# Designing a helical binder against a bacterial phage-related protein

The target is a phage-related protein from bacteria, and the chain used here may be one domain of it. The binder is an 80-residue minibinder whose helices 2 and 3 supply most of the contacts.

Target sequence: MGKYIVLYYRDYKGKSEVLNFILKANEPCQAKIFNQIDHLKEYGLSGHNPSLRKLSGTPLWEARILGKDNIRLFCATIDSKVVIFHVFFKKRQKTPSQEISIALIRYKDLVDR

Starting binder sequence: MRRARRGELLAEAREIVERFAAENPEPSEEGYDRILNEANDRARELRRERGLTRRDRARLLAGMLLIANRRLERAVAAAR

Folding the sequences together gives this model.
């Protein structure tokens, strides 16, 4: 059993765009995303994990899912739980500001509840 | 090699989620979030116990998440 609880962000209607993305991904992508979630459950958000990076000036961490699809997760720790706020395909060489904004809006929504 | 078929994995995913829900009769958003989190642990255990391929483990887990998420969405909608 892992040391950390990992949650999927839900809007006020109880819908999770994060889960929808994961469940629509092809099976190889799903397996890789689930492997990264397993690491989050064991170790949490830590700079010791080379697939994780803290996004400066935000509470968010970026997790890389290696492979041809270049998938990213935006996560943060809230109340000792790791919450996945956003999952997306990264365009080459940049973290798009729009994807960060989506994750930050969801983070603020959850924190303000 | 005898391999789990997709339909058998989906049926097993449903049974596991239903058992978790029965053991946690509170239909709260937090209760279903716990079920979603525990699904990963259960899929890892079953992979080790039955030697599931990485793909079959992913199918089982995706099935559990799909079923649990649908139940949670209904429960939240009904509470509002």

The site has a greasy part and a charged part. Target residues L19, L23, A31 and F34 lie on helices and offer hydrophobic surface, while the strand residues V6, L7 and Y8 form an edge beside them. Around these sit the basic residues R10 and K41 and the acidic residues E27, D38 and E42. In the starting model, binder helix 3 covered F34 with A58, L61, A62 and L65, and binder helix 2 ran along the strand edge with D33, L36 and N37. All structures and outcomes described here were computed, not measured, and real binding may differ.

## Helix 2 along the strand edge

With Y32S, on binder helix 2, the binder was predicted to bind the target about as tightly as before. Y32 had no lasting contact with the target, and neither did S32, which probably explains the small effect. The hydrogen bond from the backbone of binder N37 to target K41 was lost. The starting design remained the incumbent.

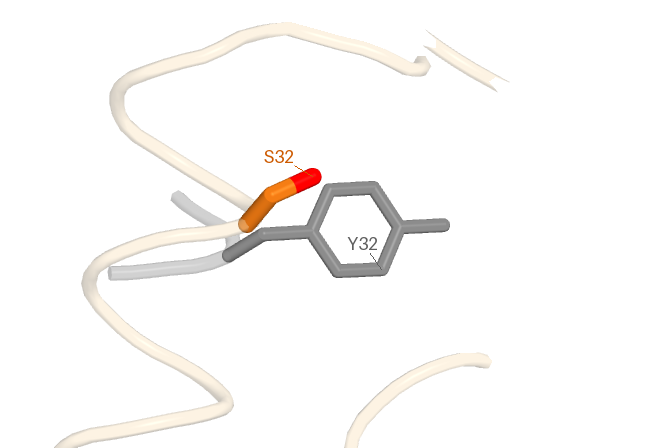
Close-up of Y32S, with the old side chain in gray and the new one in orange; no target residue (blue) is close enough to be drawn. Here and below, any dashes link polar atoms that lie close in one sampled model; the text goes by what most predictions agree on, which may be fewer bonds.

L36E and N37L on helix 2, combined with L65T on helix 3, were predicted to weaken binding greatly. In the incumbent, L36 rested on target Y8 and L19, L65 on L19 and F34, and N37 hydrogen-bonded to K41 and the backbone of V6. The variant could not be placed reliably, so its new contacts are unknown. A charged glutamate probably suits the greasy spot at 36 poorly, but the substitutions were not separated. The incumbent stood.

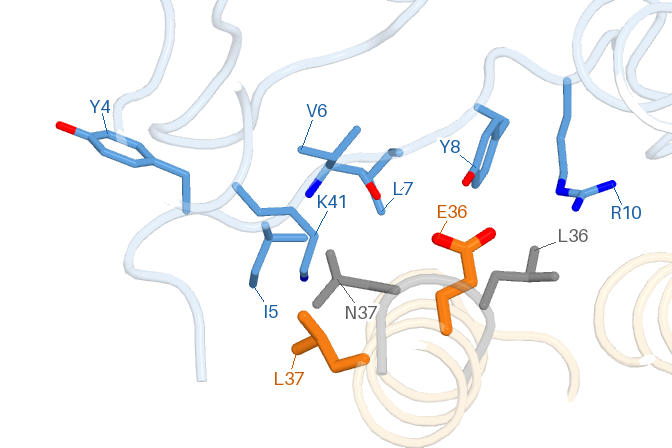
Close-up of L36E and N37L, with the variant laid onto the earlier design's pose, near target residues V6, Y8 and K41.

For this binder, D41Y on helix 2 with R59N and V76S on helix 3 was predicted to hinder binding strongly. D41 had paired with target K41 and touched M1, R59 had formed a salt bridge with E27, and V76 had only grazed K13 and G14. The variant's placement was again unreliable. Tyrosine carries no negative charge to offer K41, which may be part of the loss. None of these changes was kept.

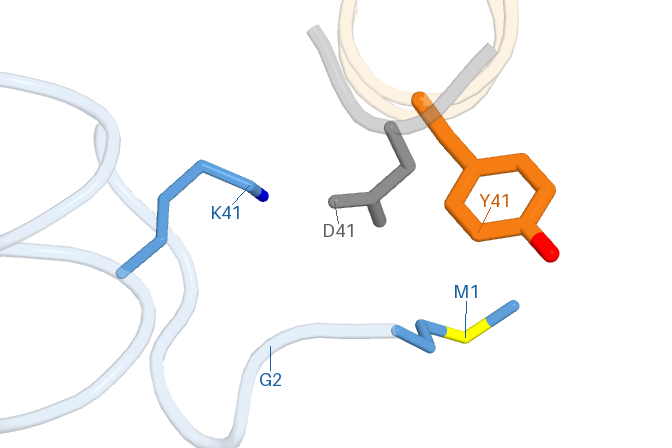
Close-up of D41Y, with the variant laid onto the earlier design's pose, near target residues M1, G2 and K41.

Variant N40D, R59Y, L66V, with the first substitution on helix 2 and the others on helix 3, was predicted to behave as a badly compromised binder. N40 had lain against target K41; D40 formed a salt bridge with K41 but also came close to the acidic D38, and that repulsion may have cost something. Y59 lost the old link to E27, while V66 still touched L23. Elsewhere, binder D33 lost its salt bridge with R10. The incumbent was unchanged.

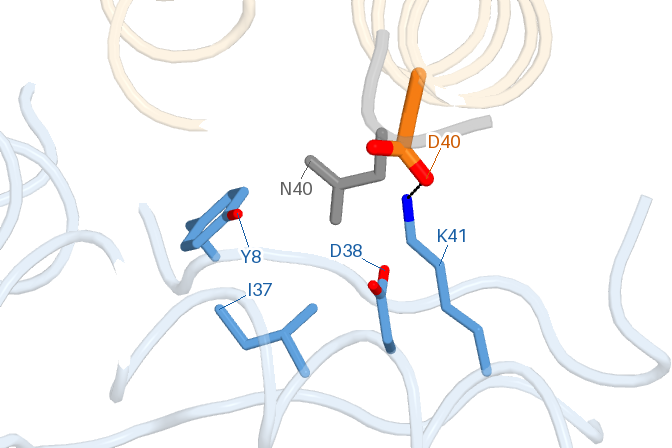
Close-up of N40D near target residues D38 and K41.

Summary line: N37R, D41Y and L66D, and predicted binding to the target. Direction: steeply downward. N37 and D41 sit on helix 2, where both had engaged target K41; L66, on helix 3, had covered L23. No trustworthy placement emerged for the variant. R37 would have brought positive charge towards K41, a likely handicap, though the drop belongs to the group as a whole. The starting design was still the one to beat.

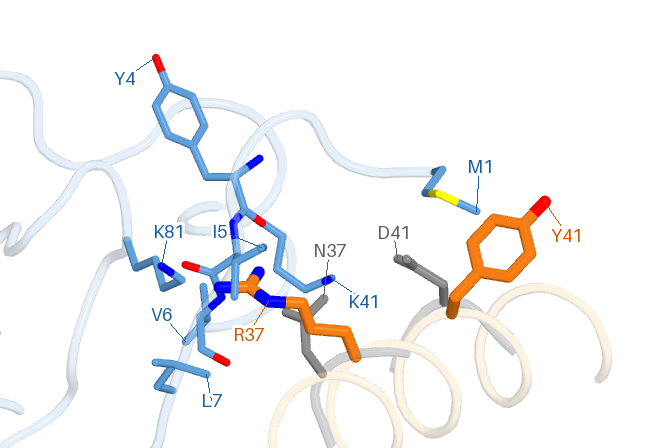
Close-up of N37R and D41Y, with the variant laid onto the earlier design's pose, near target residues I5, V6 and K41.

## Helix 3, from the F34 patch to the G14 loop

With L72W, near the end of helix 3, the binder was predicted to bind the target more tightly. L72 had rested on target R10. W72 kept that contact and added a hydrogen bond to the backbone of G14, which leucine's side chain cannot make; this is the likeliest reason for the gain. Binder Y32 now also lay against R10, although L36 lost its contact with L19. L72W was carried forward into a new incumbent.

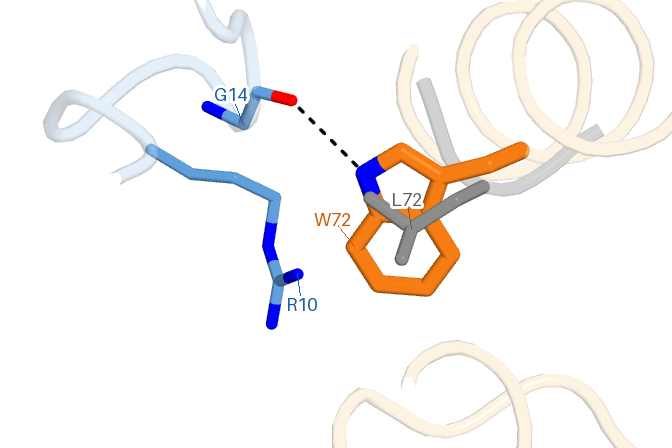
Close-up of L72W near target residues R10 and G14.

R54F, A62R and L65I, all on helix 3, were predicted to weaken binding greatly. F54, like R54, made only marginal contact with A31 and N35. A62 had sat snugly on target F34, whereas R62 only grazed it, and I65 exchanged L19 for L23 while keeping F34. W72 also lost its contact with R10. A bulky charge at 62 probably fits this greasy patch badly, but the substitutions came together. The W72 design stayed in place.

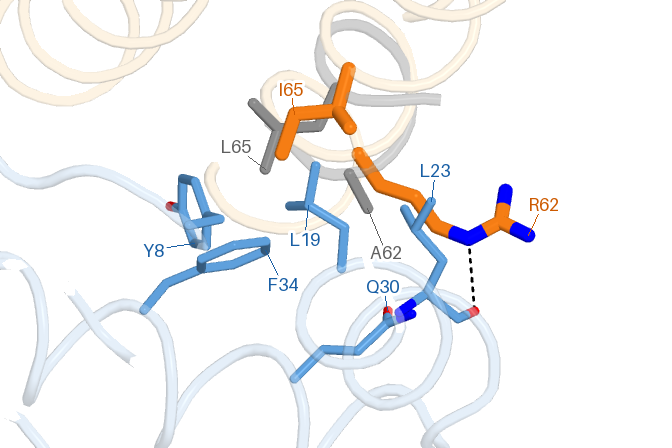
Close-up of A62R and L65I near target residues L19, L23 and F34.

For this binder, L36R and R44F on helix 2 with L61E on helix 3 was predicted to hinder binding severely. L36 had covered target Y8, R44 had lain along D38, and L61 had covered F34. The variant had no dependable placement. Charges replaced leucine at both greasy positions, a plausible cause of the loss. Nothing was carried forward.

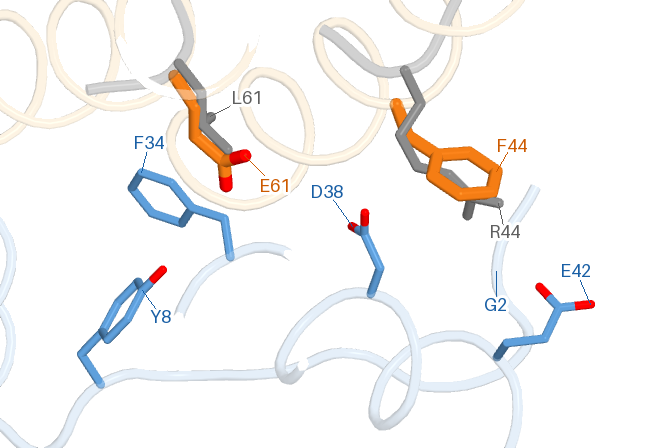
Close-up of R44F and L61E near target residues F34, D38 and E42.

Variant R57K, E73V, V76L, entirely on helix 3, was predicted to behave as a severely compromised binder. K57 preserved the salt bridge with target D38. E73 had only brushed K15, and V73 lost even that; L76, like V76, stayed at the fringe near K13. Away from the substitutions, Y32 lost R10 and W72 lost its hydrogen bond to G14. Those losses fit the direction, but nothing here shows which substitution caused them. The incumbent held.

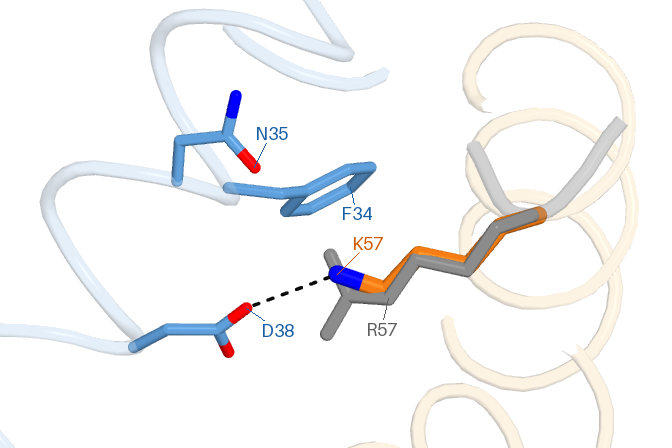
Close-up of R57K near target residues F34, N35 and D38.

## The basic residues R10 and K41

Summary line: E29I and predicted binding to the target. Direction: steeply downward. E29 is on helix 2, at the margin of target R10, and I29 touched R10 just as lightly. Losing a negative charge near a positive one may have mattered, but the contacts do not account for so large a drop. E29 was retained.

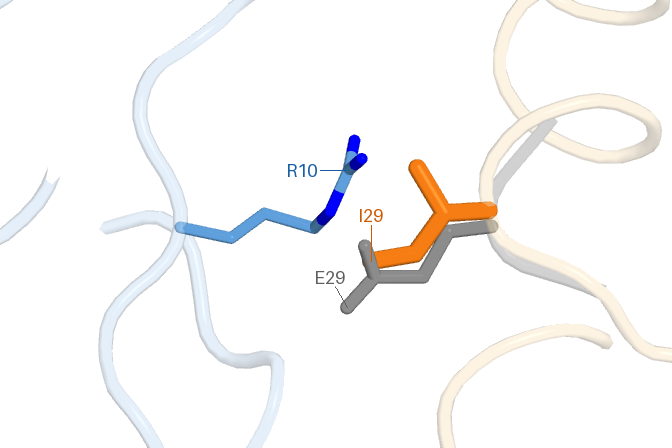
Close-up of E29I near target residue R10.

With A13S on helix 1, N37D on helix 2 and A62T on helix 3, the binder was predicted to bind the target far less tightly. Position 13 was clear of the target before and after. D37 kept its contacts with I5 and the backbone of V6, and its link to K41 became a salt bridge. T62 moved from F34 to L23 and Q30, hydrogen-bonding to Q30. These contacts look favorable on paper and do not explain the result. The incumbent remained.

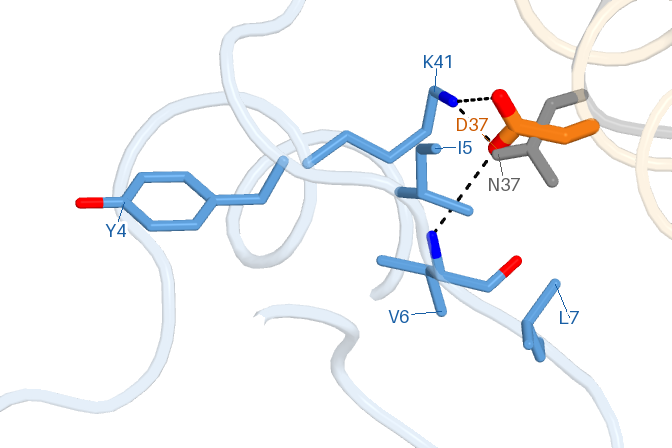
Close-up of N37D near target residues I5, V6 and K41.

N37D on helix 2, with L65M and W72F on helix 3, was predicted to weaken binding greatly. The binder settled in a different position on the target. D37 and F72 made no lasting contact, and M65 met target L66 instead of L19 and F34. The salt bridges from R6 to E27 and from D33 to R10 disappeared. Phenylalanine cannot make the side-chain hydrogen bond that W72 had made to G14, which may have contributed. The previous design was kept.

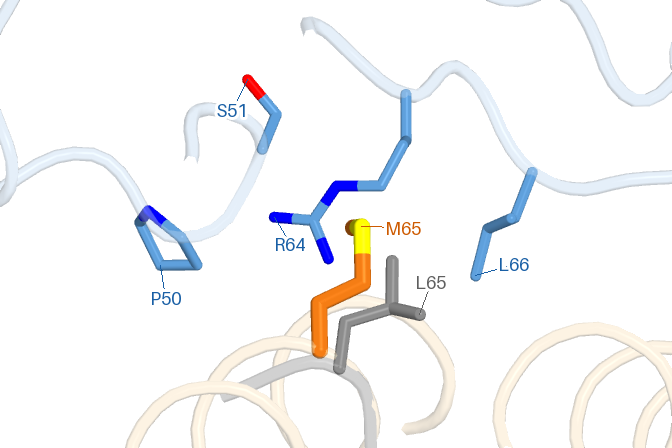
Close-up of L65M, with the old binder laid onto the new pose, near target residues P50, R64 and L66.

## The centers of helices 2 and 3

For this binder, N40T on helix 2 with R54K and R59Y on helix 3 was predicted to help binding. T40 still lay against target K41, and K54 stayed at the edge of A31. Y59 gave up the salt bridge with E27 and only skimmed that residue. Nearby, R55 now rested on P28 and A58 reached Q30, which may have compensated. The gain belongs to the set, since no substitution was isolated. All of them joined L72W in the new incumbent.

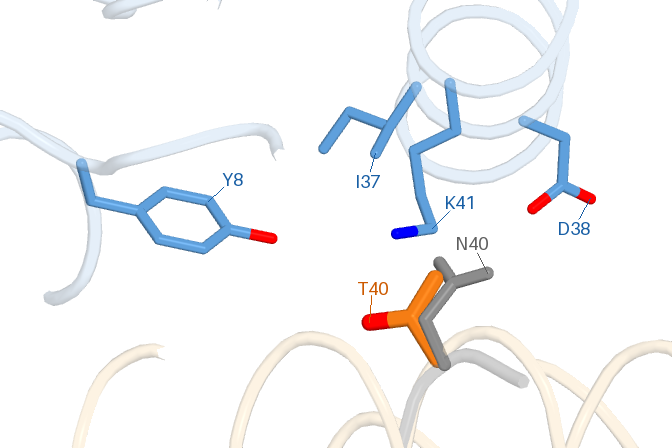
Close-up of N40T near target residues D38 and K41.

Variant Y32S, D33G, N69E, with the first substitutions on helix 2 and the last on helix 3, was predicted to behave as a severely compromised binder. S32 exchanged Y32's broad contact with target R10 for a hydrogen bond. G33 lost the salt bridge with R10 and most of the contact with L7. E69 gave up L19 for its own salt bridge with R10. That new charge pair apparently did not make up for what was lost. The incumbent was not displaced.

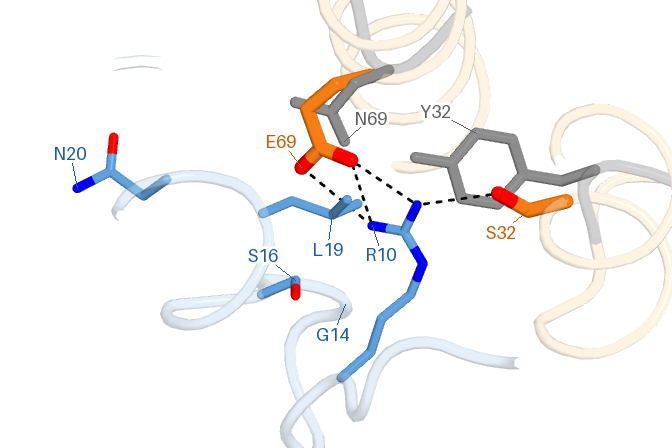
Close-up of Y32S and N69E near target residues R10 and L19.

Summary line: E29M, D33E and R57E, and predicted binding to the target. Direction: steeply downward. On helix 2, M29 lay more fully on target R10, while E33 kept L7 but switched its salt bridge from R10 to K81. On helix 3, E57 lost the pairing R57 had made with D38, probably because like charges repel. The effects were not separated, and the incumbent stood.

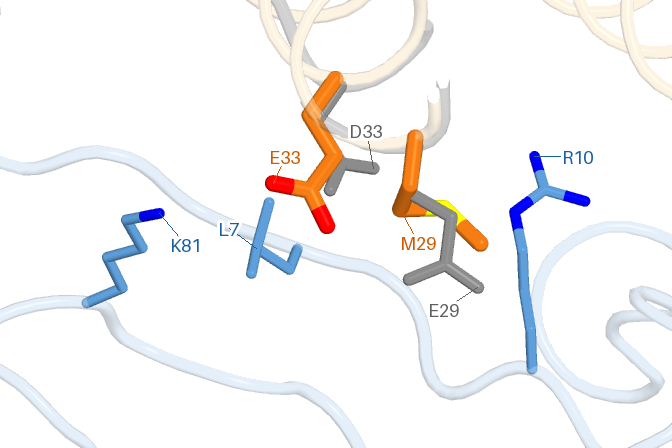
Close-up of E29M and D33E near target residues L7, R10 and K81.

With Y32S alone on helix 2, the binder was predicted to bind the target less tightly. Y32 had lain across target R10; S32 made a hydrogen bond to it instead. The missing aromatic ring is the likely cost, and it had not been touching R10 when the same substitution was made in the starting design. R55 and A58 also lost their contacts with P28 and Q30. Y32 was kept.

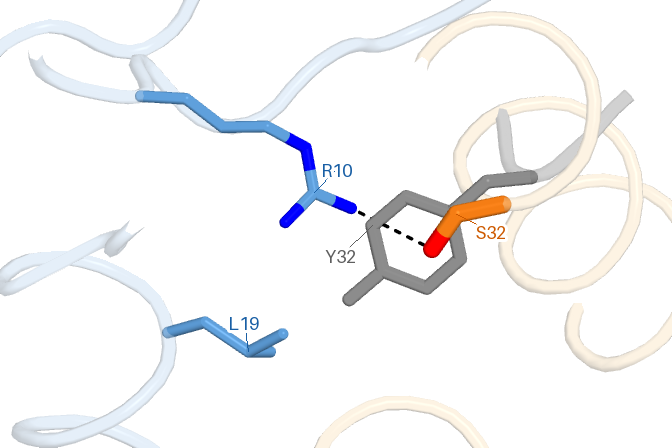
Close-up of Y32S near target residues R10 and L19.

N37A on helix 2, with R55S and R57Q on helix 3, was predicted to weaken binding greatly. A37 lost target I5 and V6 and merely skimmed K41. S55 no longer rested on P28, and Q57 had only a faint contact where R57 had paired with D38. Smaller or uncharged side chains probably could not replace these interactions. The incumbent was left as it was.

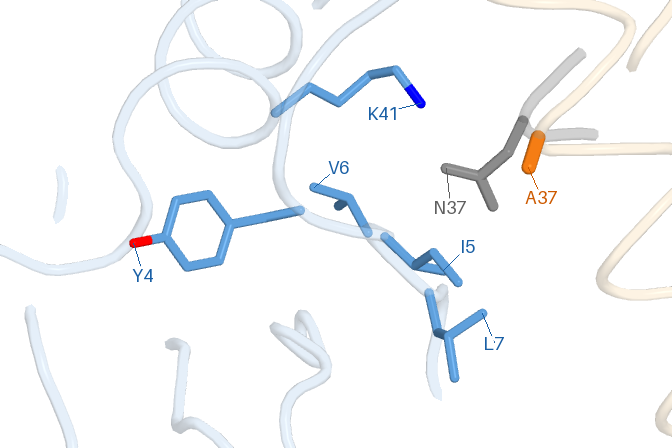
Close-up of N37A near target residues I5, V6 and K41.

## The resulting complex

The best design overall carried L72W, N40T, R54K and R59Y, and was predicted to bind far better than the starting binder.

Final binder sequence: MRRARRGELLAEAREIVERFAAENPEPSEEGYDRILNEATDRARELRRERGLTKRDRAYLLAGMLLIANRRWERAVAAAR

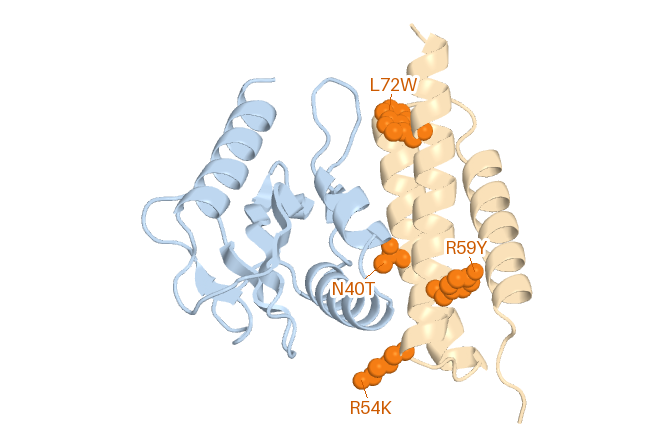
The whole final complex, with the target in pale blue, the binder in pale orange and the side chains that differ from the start as orange spheres.

## What this target wants from a binder

The clearest lessons come from substitutions made alone. The predictions favored tryptophan at binder position 72, beside target R10 and G14. They favored tyrosine at 32 once W72 was present, and glutamate rather than isoleucine at 29, though the contacts did not explain that preference well.

Other lessons are less certain because the substitutions came in groups. The greasy surface around target Y8, L19, L23 and F34 appeared to want leucine at binder positions 36, 61, 65 and 66 and a small alanine at 62; groups placing charges there fared badly. N37 looked valuable for its links to I5, V6 and K41, and every group that changed it lost ground, even when aspartate kept those links.

Charge matching also seemed to matter: aspartate at 33 and 41 for target R10 and K41, and arginine at 57 for D38. Threonine at 40 came with a gain, whereas aspartate there, near D38, came with a loss. Tyrosine at 59 appeared in both a losing and a winning group, so its own value remains open. The predictions advise against charges on the greasy patch, acids beside D38, and changing several established contacts at once.